The target is the glycine cleavage system H protein.

Target sequence: MTSVRYTKDHEYVRVEGDVAVVGISDYAQQQLGDVVFVELPEIGKVVTKGGEAAVVESVKAASEVYAPLSGEVVEVNSELEGAPGLVNEAPEGKGWFMKLKLSNPAELDELLNEHAYKDFLDTLA

Starting binder sequence: SDEEAAYLRRVLERFLEVVVRKRNLRHFDQMIEHLEDLIRRHPEFRDVIEDILRRAKEARARIRAAQ

All structures and effects described here come from computational prediction, and none has been confirmed by experiment.

## Step 1: binder positions 14, 19, 26 and 38

Arginine 14 to methionine, valine 19 to leucine, arginine 26 to lysine and leucine 38 to phenylalanine together put the design far behind the starting binder in the prediction. The variant could not be placed reliably on the target. In the parent, Arg14 formed salt bridges with target Glu39 and Glu57, Arg26 paired with target Glu79, and Leu38 rested against target Asp34 and Val36. Losing the charge at 14 may have mattered, but no swap could be singled out.

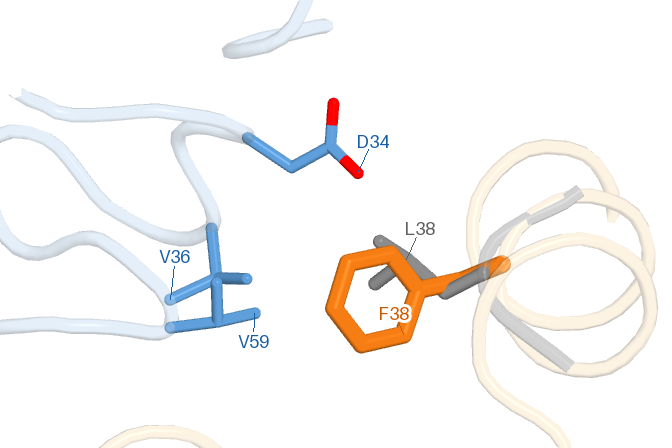
Leucine 38 to phenylalanine near target Asp34, Val36 and Val59, with the old side chain gray, the new one orange and target residues blue. Here and below, any dashes link polar atoms that lie close in one sampled model; the text follows the consensus of the predictions, so the two can differ.

## Step 2: binder positions 26 and 41

With arginine 26 to tyrosine and arginine 41 to aspartate, predicted affinity was much lower. These second-helix arginines had formed salt bridges with target Glu79 and Asp34, respectively. Tyr26 only grazed Glu79, while Asp41 put a negative charge beside Asp34. Lost attraction and added repulsion probably both counted against the design.

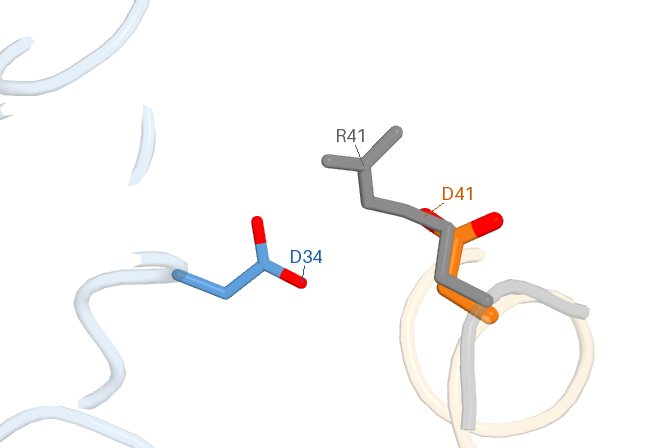
Arginine 41 to aspartate, shown with target Asp34.

## Step 3: binder position 27

Histidine 27 to lysine improved the modelled interface. His27, in the second helix, had lain against target Gly82. The lysine instead made a salt bridge with target Glu81 and a hydrogen bond to the backbone of target Ser78. A long, flexible side chain with a positive tip seemed to suit this acidic helical patch, even though binder Phe15 lost contact with target Phe37. This variant became the parent.

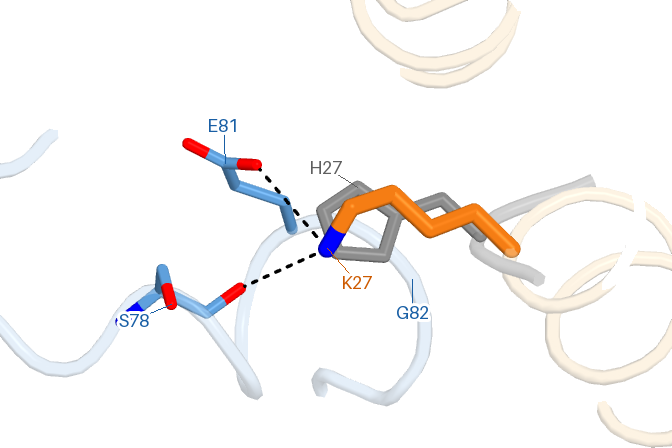
Histidine 27 to lysine, shown with target Ser78, Glu81 and Gly82.

## Step 4: binder position 42

Swapping histidine 42 to valine was expected to reduce affinity sharply. From the loop after the second helix, His42 had hydrogen-bonded to target Asp34 and pressed against target Val59. Valine, shorter and without a polar group, hardly reached either. Binder Leu38 picked up a contact with Val59, but that apparently did not make up for the loss.

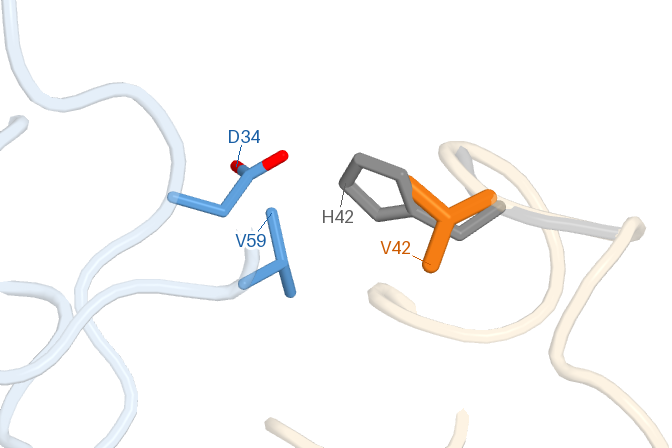
Histidine 42 to valine, shown with target Asp34 and Val59.

## Step 5: binder positions 14 and 30

The modelled interface deteriorated badly after arginine 14 to tyrosine and glutamine 30 to histidine. Tyr14, in the first helix, still lay against target Phe37 and Glu39, but the salt bridges to Glu39 and Glu57 were gone. His30 touched target Gly82 and Ala83 without the glutamine's hydrogen bond to Glu79. Both swaps kept surface contact while giving up polar bonds to glutamates, a plausible source of the loss.

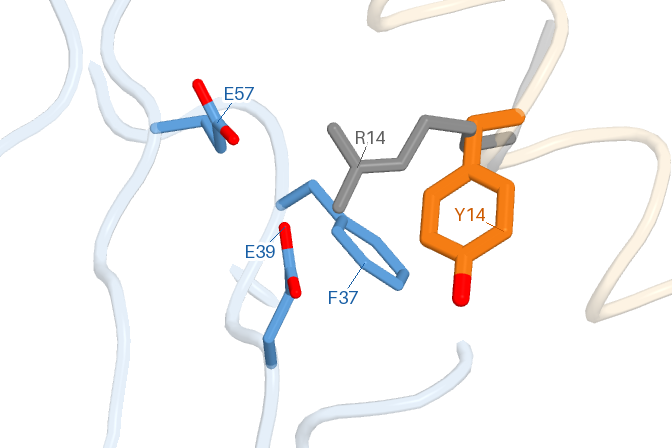
Arginine 14 to tyrosine, shown with target Phe37, Glu39 and Glu57.

## Step 6: binder positions 7, 8, 15 and 18

Tyrosine 7 to methionine, leucine 8 to methionine, phenylalanine 15 to leucine and valine 18 to isoleucine, all in the first helix, gave a far lower predicted affinity. Tyr7 had hydrogen-bonded to target Glu57 and to the backbone of Ser58, Ala61 and Ala62, whereas Met7 only brushed that loop. Met8 added contact with target Val36, Leu15 traded target Gly82 and Pro84 for Phe37, and Ile18 lost target Glu81. The missing hydrogen bonds were a likely cause, though not an isolated one.

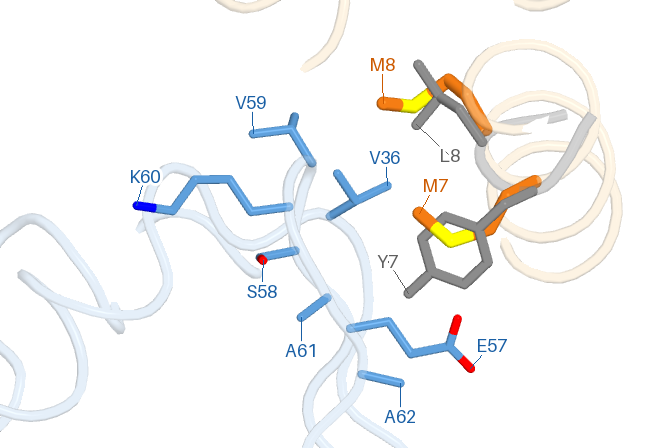
Tyrosine 7 to methionine and leucine 8 to methionine, shown with target Val36 and Glu57 through Ala62.

## Step 7: binder positions 7, 15, 34 and 46

A variant with tyrosine 7 to arginine, phenylalanine 15 to valine, histidine 34 to phenylalanine and arginine 46 to alanine came out behind in the prediction. Arg7 stayed engaged, with a salt bridge to target Glu57 and hydrogen bonds to the backbone of Ser58 and Val59. Val15 touched target Phe37 instead of Gly82 and Pro84. Phe34 gained target Val36 but lacked the histidine's hydrogen bond to the Val35 backbone. Position 46 had no lasting target contact either way. The contacts did not reveal which swap was costly.

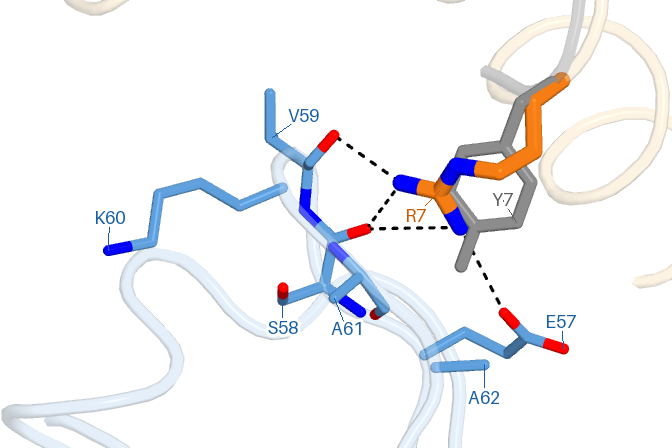
Tyrosine 7 to arginine, shown with target Glu57 through Ala62.

## Step 8: binder positions 7, 15, 27 and 38

Predicted affinity was far lower for tyrosine 7 to tryptophan, phenylalanine 15 to aspartate, lysine 27 to glutamine and leucine 38 to phenylalanine. No dependable binding arrangement emerged, so the new contacts were unknown. The swaps removed the hydroxyl at 7 and the charge that paired with target Glu81, enlarged the residue beside target Asp34, and put an acid where Phe15 had met target Gly82 and Pro84. Any of these could have contributed.

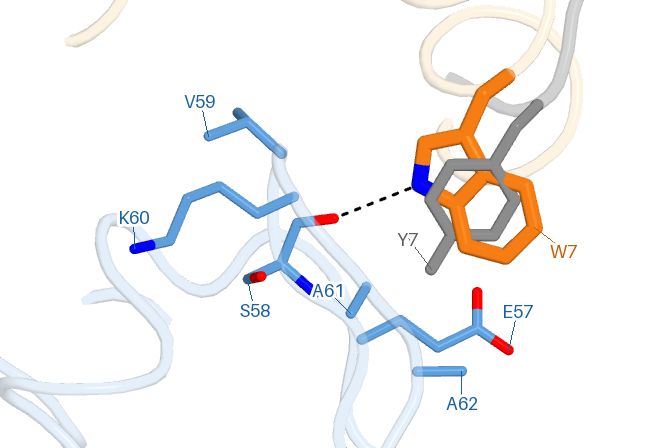
Tyrosine 7 to tryptophan, shown with target Glu57 through Ala62.

## Step 9: binder position 45

Phenylalanine 45 to tyrosine left predicted affinity essentially unchanged. Either ring reached from the binder's loop to target Val59, and the added hydroxyl made no new bond to the target. Binder Gln30 gained a contact with target Ala83, to no evident benefit. The parent kept Phe45.

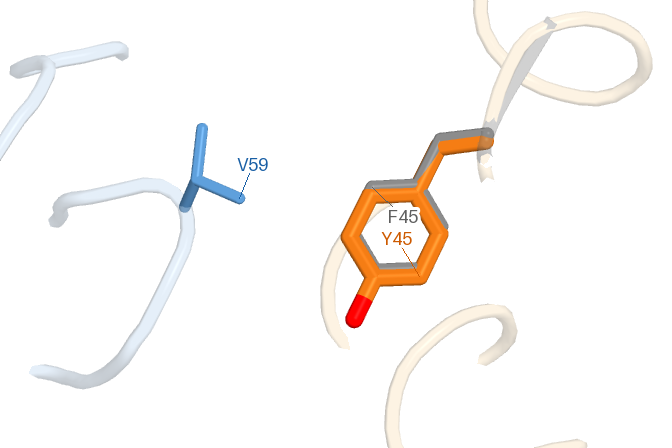
Phenylalanine 45 to tyrosine, shown with target Val59.

## Step 10: binder positions 7, 14, 38 and 41

Combining tyrosine 7 to histidine, arginine 14 to phenylalanine, leucine 38 to asparagine and arginine 41 to tyrosine made the modelled interface deteriorate severely. The binder's position became too uncertain to read contacts from. In the parent, both Tyr7 and Arg14 bonded to target Glu57, while Leu38 and, marginally, Arg41 touched target Asp34. Disturbing both acidic sites at once may have been too much.

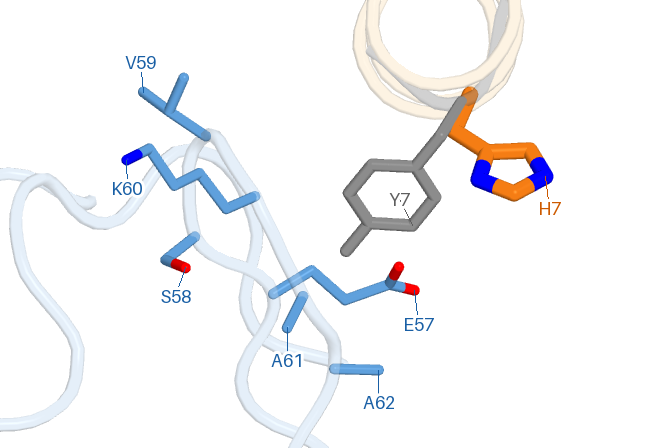
Tyrosine 7 to histidine, with the variant overlaid on the parent's pose, shown with target Glu57 through Ala62.

## Step 11: binder positions 18 and 27

Valine 18 to phenylalanine with lysine 27 to leucine fell far behind the parent in the prediction. Phe18 touched target Phe37 and Glu81, as the valine had. Leu27 lay against Glu81 but could form neither the salt bridge nor the hydrogen bond to the target's Ser78 backbone. Binder Lys22 and Gln30 also lost their bonds to target Glu81 and Glu79. The result fitted a preference for positive charge at 27, although the bulkier residue at 18 may have shared the blame.

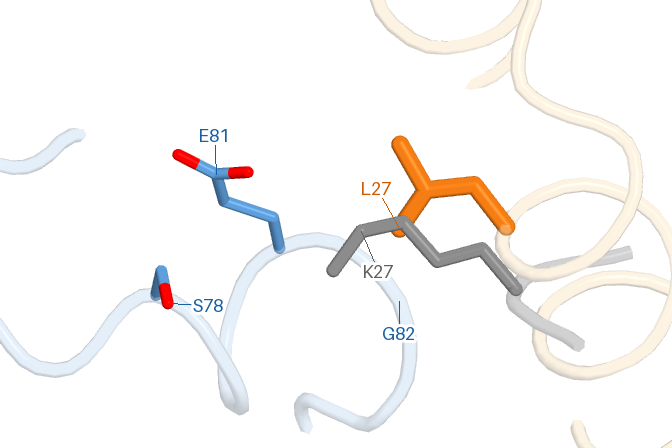
Lysine 27 to leucine, shown with target Ser78, Glu81 and Gly82.

## Step 12: binder positions 12, 15, 22 and 31

Leucine 12 to tyrosine, phenylalanine 15 to methionine, lysine 22 to arginine and methionine 31 to glutamine were together expected to reduce affinity greatly. The prediction did not settle on a trustworthy complex. In the parent, Leu12 met target Val36, Phe15 met Gly82 and Pro84, Lys22 paired with Glu81, and Met31 skimmed Gly82. More polar side chains at 12 and 31 might have upset hydrophobic packing, but this remained conjecture.

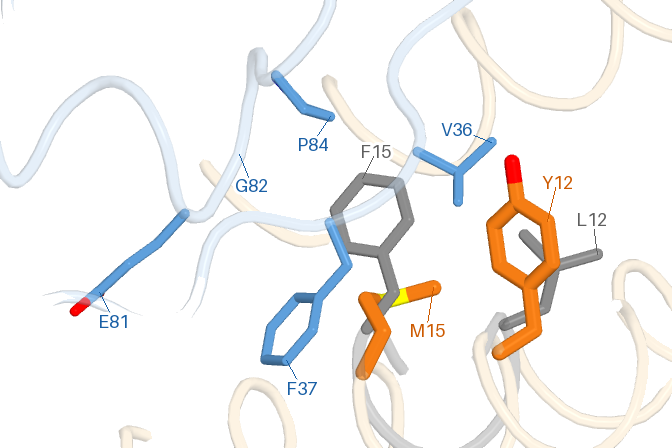
Phenylalanine 15 to methionine and leucine 12 to tyrosine, shown with target Val36, Phe37, Glu81, Gly82 and Pro84.

## Step 13: binder positions 41 and 45

For arginine 41 to glutamine plus phenylalanine 45 to tyrosine, predicted affinity was lower. Tyr45 kept the contact with target Val59 and had made little difference alone in step 9, which pointed to position 41. Arginine and glutamine both only grazed target Asp34, so direct contacts did not explain the drop. Longer-range attraction between the arginine and the acidic target was one possibility.

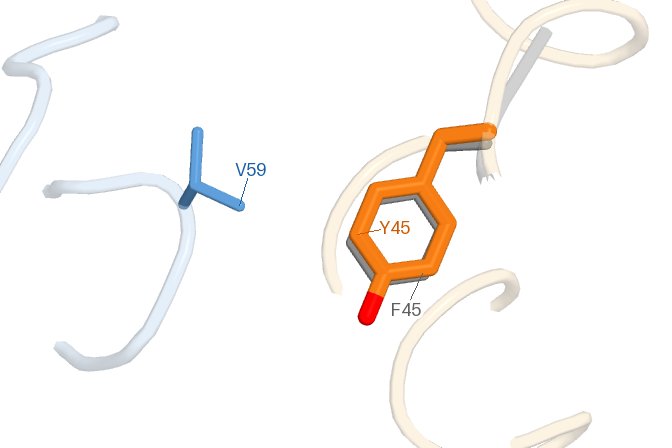
Phenylalanine 45 to tyrosine, shown with target Val59.

## Step 14: binder position 7

On its own, tyrosine 7 to isoleucine came out behind in the prediction. The isoleucine kept no consistent contact with the target, giving up the tyrosine's hydrogen bonds and its packing along target Val59, Lys60 and Ala61. This suggested that position 7 needed both length and a polar tip to engage Glu57 and the neighboring backbone.

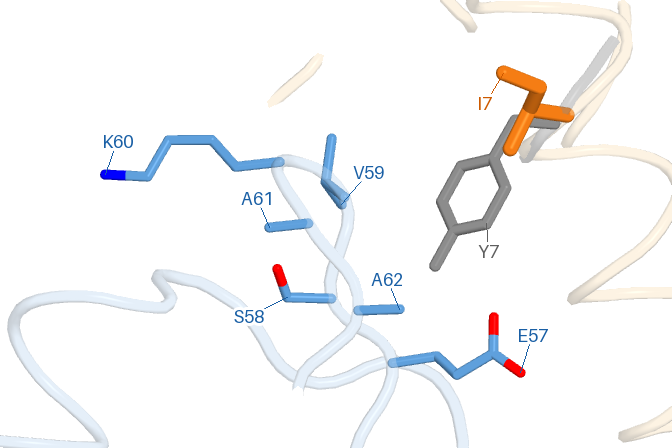
Tyrosine 7 to isoleucine, shown with target Glu57 through Ala62.

## Step 15: binder positions 7 and 11

The modelled interface deteriorated steeply with tyrosine 7 to histidine and valine 11 to isoleucine. His7 scarcely reached target Glu57 and made none of the tyrosine's backbone hydrogen bonds. Ile11 met target Val36 and Glu57, just as the valine had. Histidine was probably too short despite being polar, though a cost from extra bulk at 11 could not be excluded.

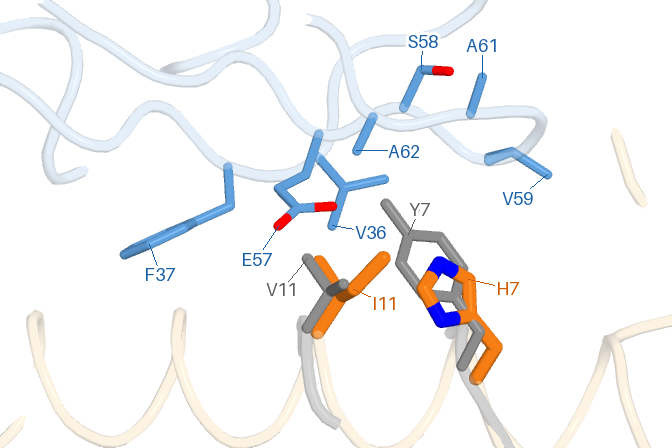
Tyrosine 7 to histidine and valine 11 to isoleucine, shown with target Val36, Phe37, Glu57, Ser58, Val59, Ala61 and Ala62.

## Step 16: binder position 45

After phenylalanine 45 to leucine, the design was about level with the parent in the prediction. Leucine covered target Val59 as both aromatic residues had, suggesting that a sizeable hydrophobic side chain was enough and a ring was optional. Phe45 was retained.

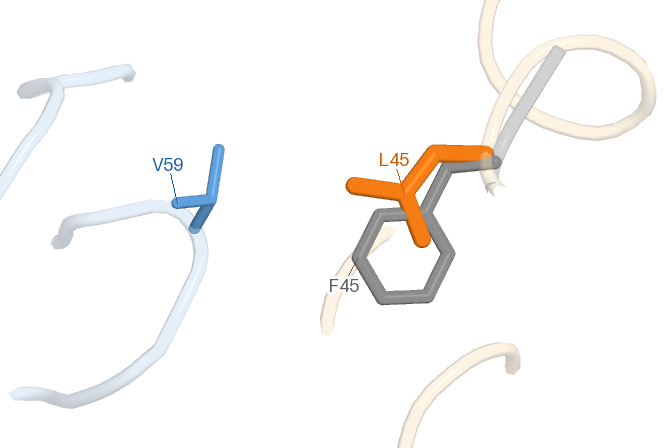
Phenylalanine 45 to leucine, shown with target Val59.

## Step 17: binder positions 7 and 42

Tyrosine 7 to arginine and histidine 42 to tyrosine were together expected to enhance affinity. Arg7 turned the hydrogen bond with target Glu57 into a salt bridge, bonded to the backbone of Ser58 and Val59, and lay against Ala61. Tyr42 preserved the hydrogen bond to target Asp34 and widened its packing from Val59 to include Asp34 and Lys60. Elsewhere, binder Lys27 gained target Gly82 and binder Gln30 lost its bond to Glu79.

Both new side chains offered reach and a polar tip, which plausibly suited these sites. Neither could be credited alone, and Arg7 had made the same contacts in the variant that fell behind in step 7. Both swaps were carried into the new parent.

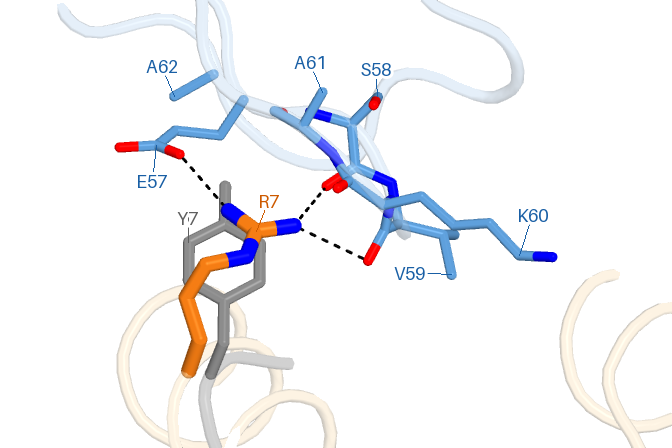
Tyrosine 7 to arginine, shown with target Glu57 through Ala62.

## Step 18: binder positions 15, 22, 30 and 40

With phenylalanine 15 to alanine, lysine 22 to serine, glutamine 30 to glycine and arginine 40 to glutamate, predicted affinity was higher. Ala15 touched target Phe37 in place of Gly82 and Pro84. Ser22 gave up the salt bridge to target Glu81, Gly30 only skimmed Gly82, and position 40 had no stable target contact before or after. Binder His34 gained packing on target Val36 but lost its hydrogen bond to Val35, and binder Val11 lost Val36.

These contacts did not account for the gain. Smaller side chains may have let the helices settle more comfortably, but no swap was tested alone. This variant became the parent.

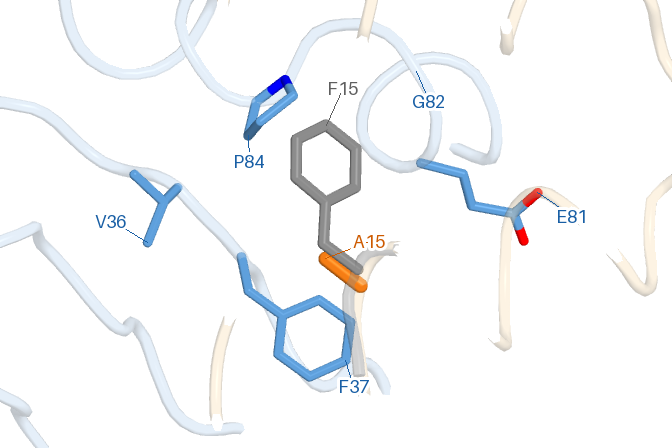
Phenylalanine 15 to alanine, shown with target Val36, Phe37, Glu81, Gly82 and Pro84.

## Step 19: binder positions 12 and 19

Leucine 12 to lysine and valine 19 to alanine left the design far behind in the prediction, with no credible placement on the target. Leu12 had covered target Val36, while Val19 had only brushed target Glu81 and Gly82. A charge against that hydrophobic valine was a plausible problem, as was weaker packing within the binder around position 19. The parent was kept.

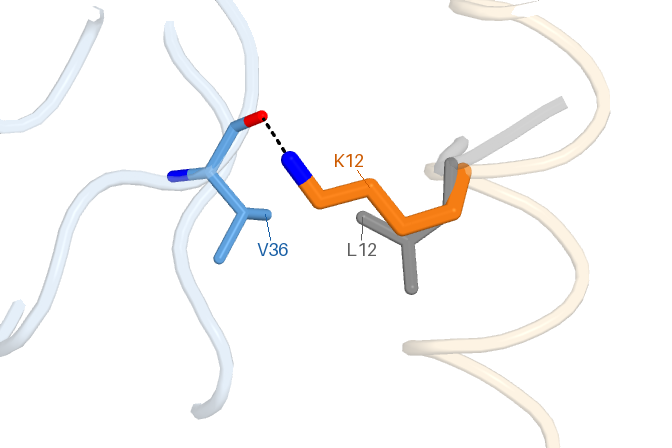
Leucine 12 to lysine, shown with target Val36.

## The resulting design

The best design was the one from step 18, which also carried the swaps of steps 3 and 17. Its predicted affinity was far higher than that of the starting binder, and its interface was modelled with confidence.

Final binder sequence: SDEEAARLRRVLERALEVVVRSRNLRKFDGMIEHLEDLIERYPEFRDVIEDILRRAKEARARIRAAQ

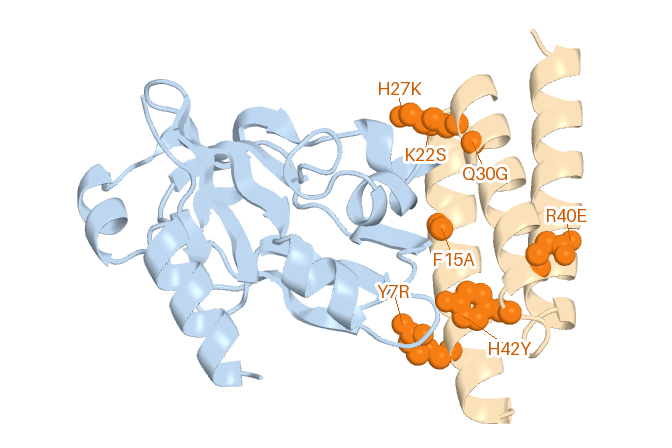
The whole final complex, with the target pale blue, the binder pale orange and side chains that differ from the start as orange spheres.

## What the predictions favored

The predictions favored long, positive side chains facing the target's acids: binder Arg7 at Glu57, Arg14 at Glu39, Lys27 at Glu81 and Arg41 at Asp34. The evidence was clearest for Lys27, which helped as a single swap. Positions 7 and 42 appeared to need reach and a hydrogen-bonding tip, supplied by arginine or tyrosine at 7 and tyrosine or histidine at 42.

Hydrophobic contacts accompanied these polar ones. Binder Leu12 covered target Val36, Ala15 and Val18 met Phe37, and Leu8, Leu38 and Phe45 gathered around Val59, with leucine or tyrosine serving about equally at 45. Large side chains at 15, 22 and 30 were dispensable, at least when reduced together.

The predictions argued against short or nonpolar residues at 7 and 42 and against an acid facing target Asp34. They also disfavored removing the charge at 14, 27 or 41 and replacing Leu12 or Leu38, though that evidence came only from combined swaps.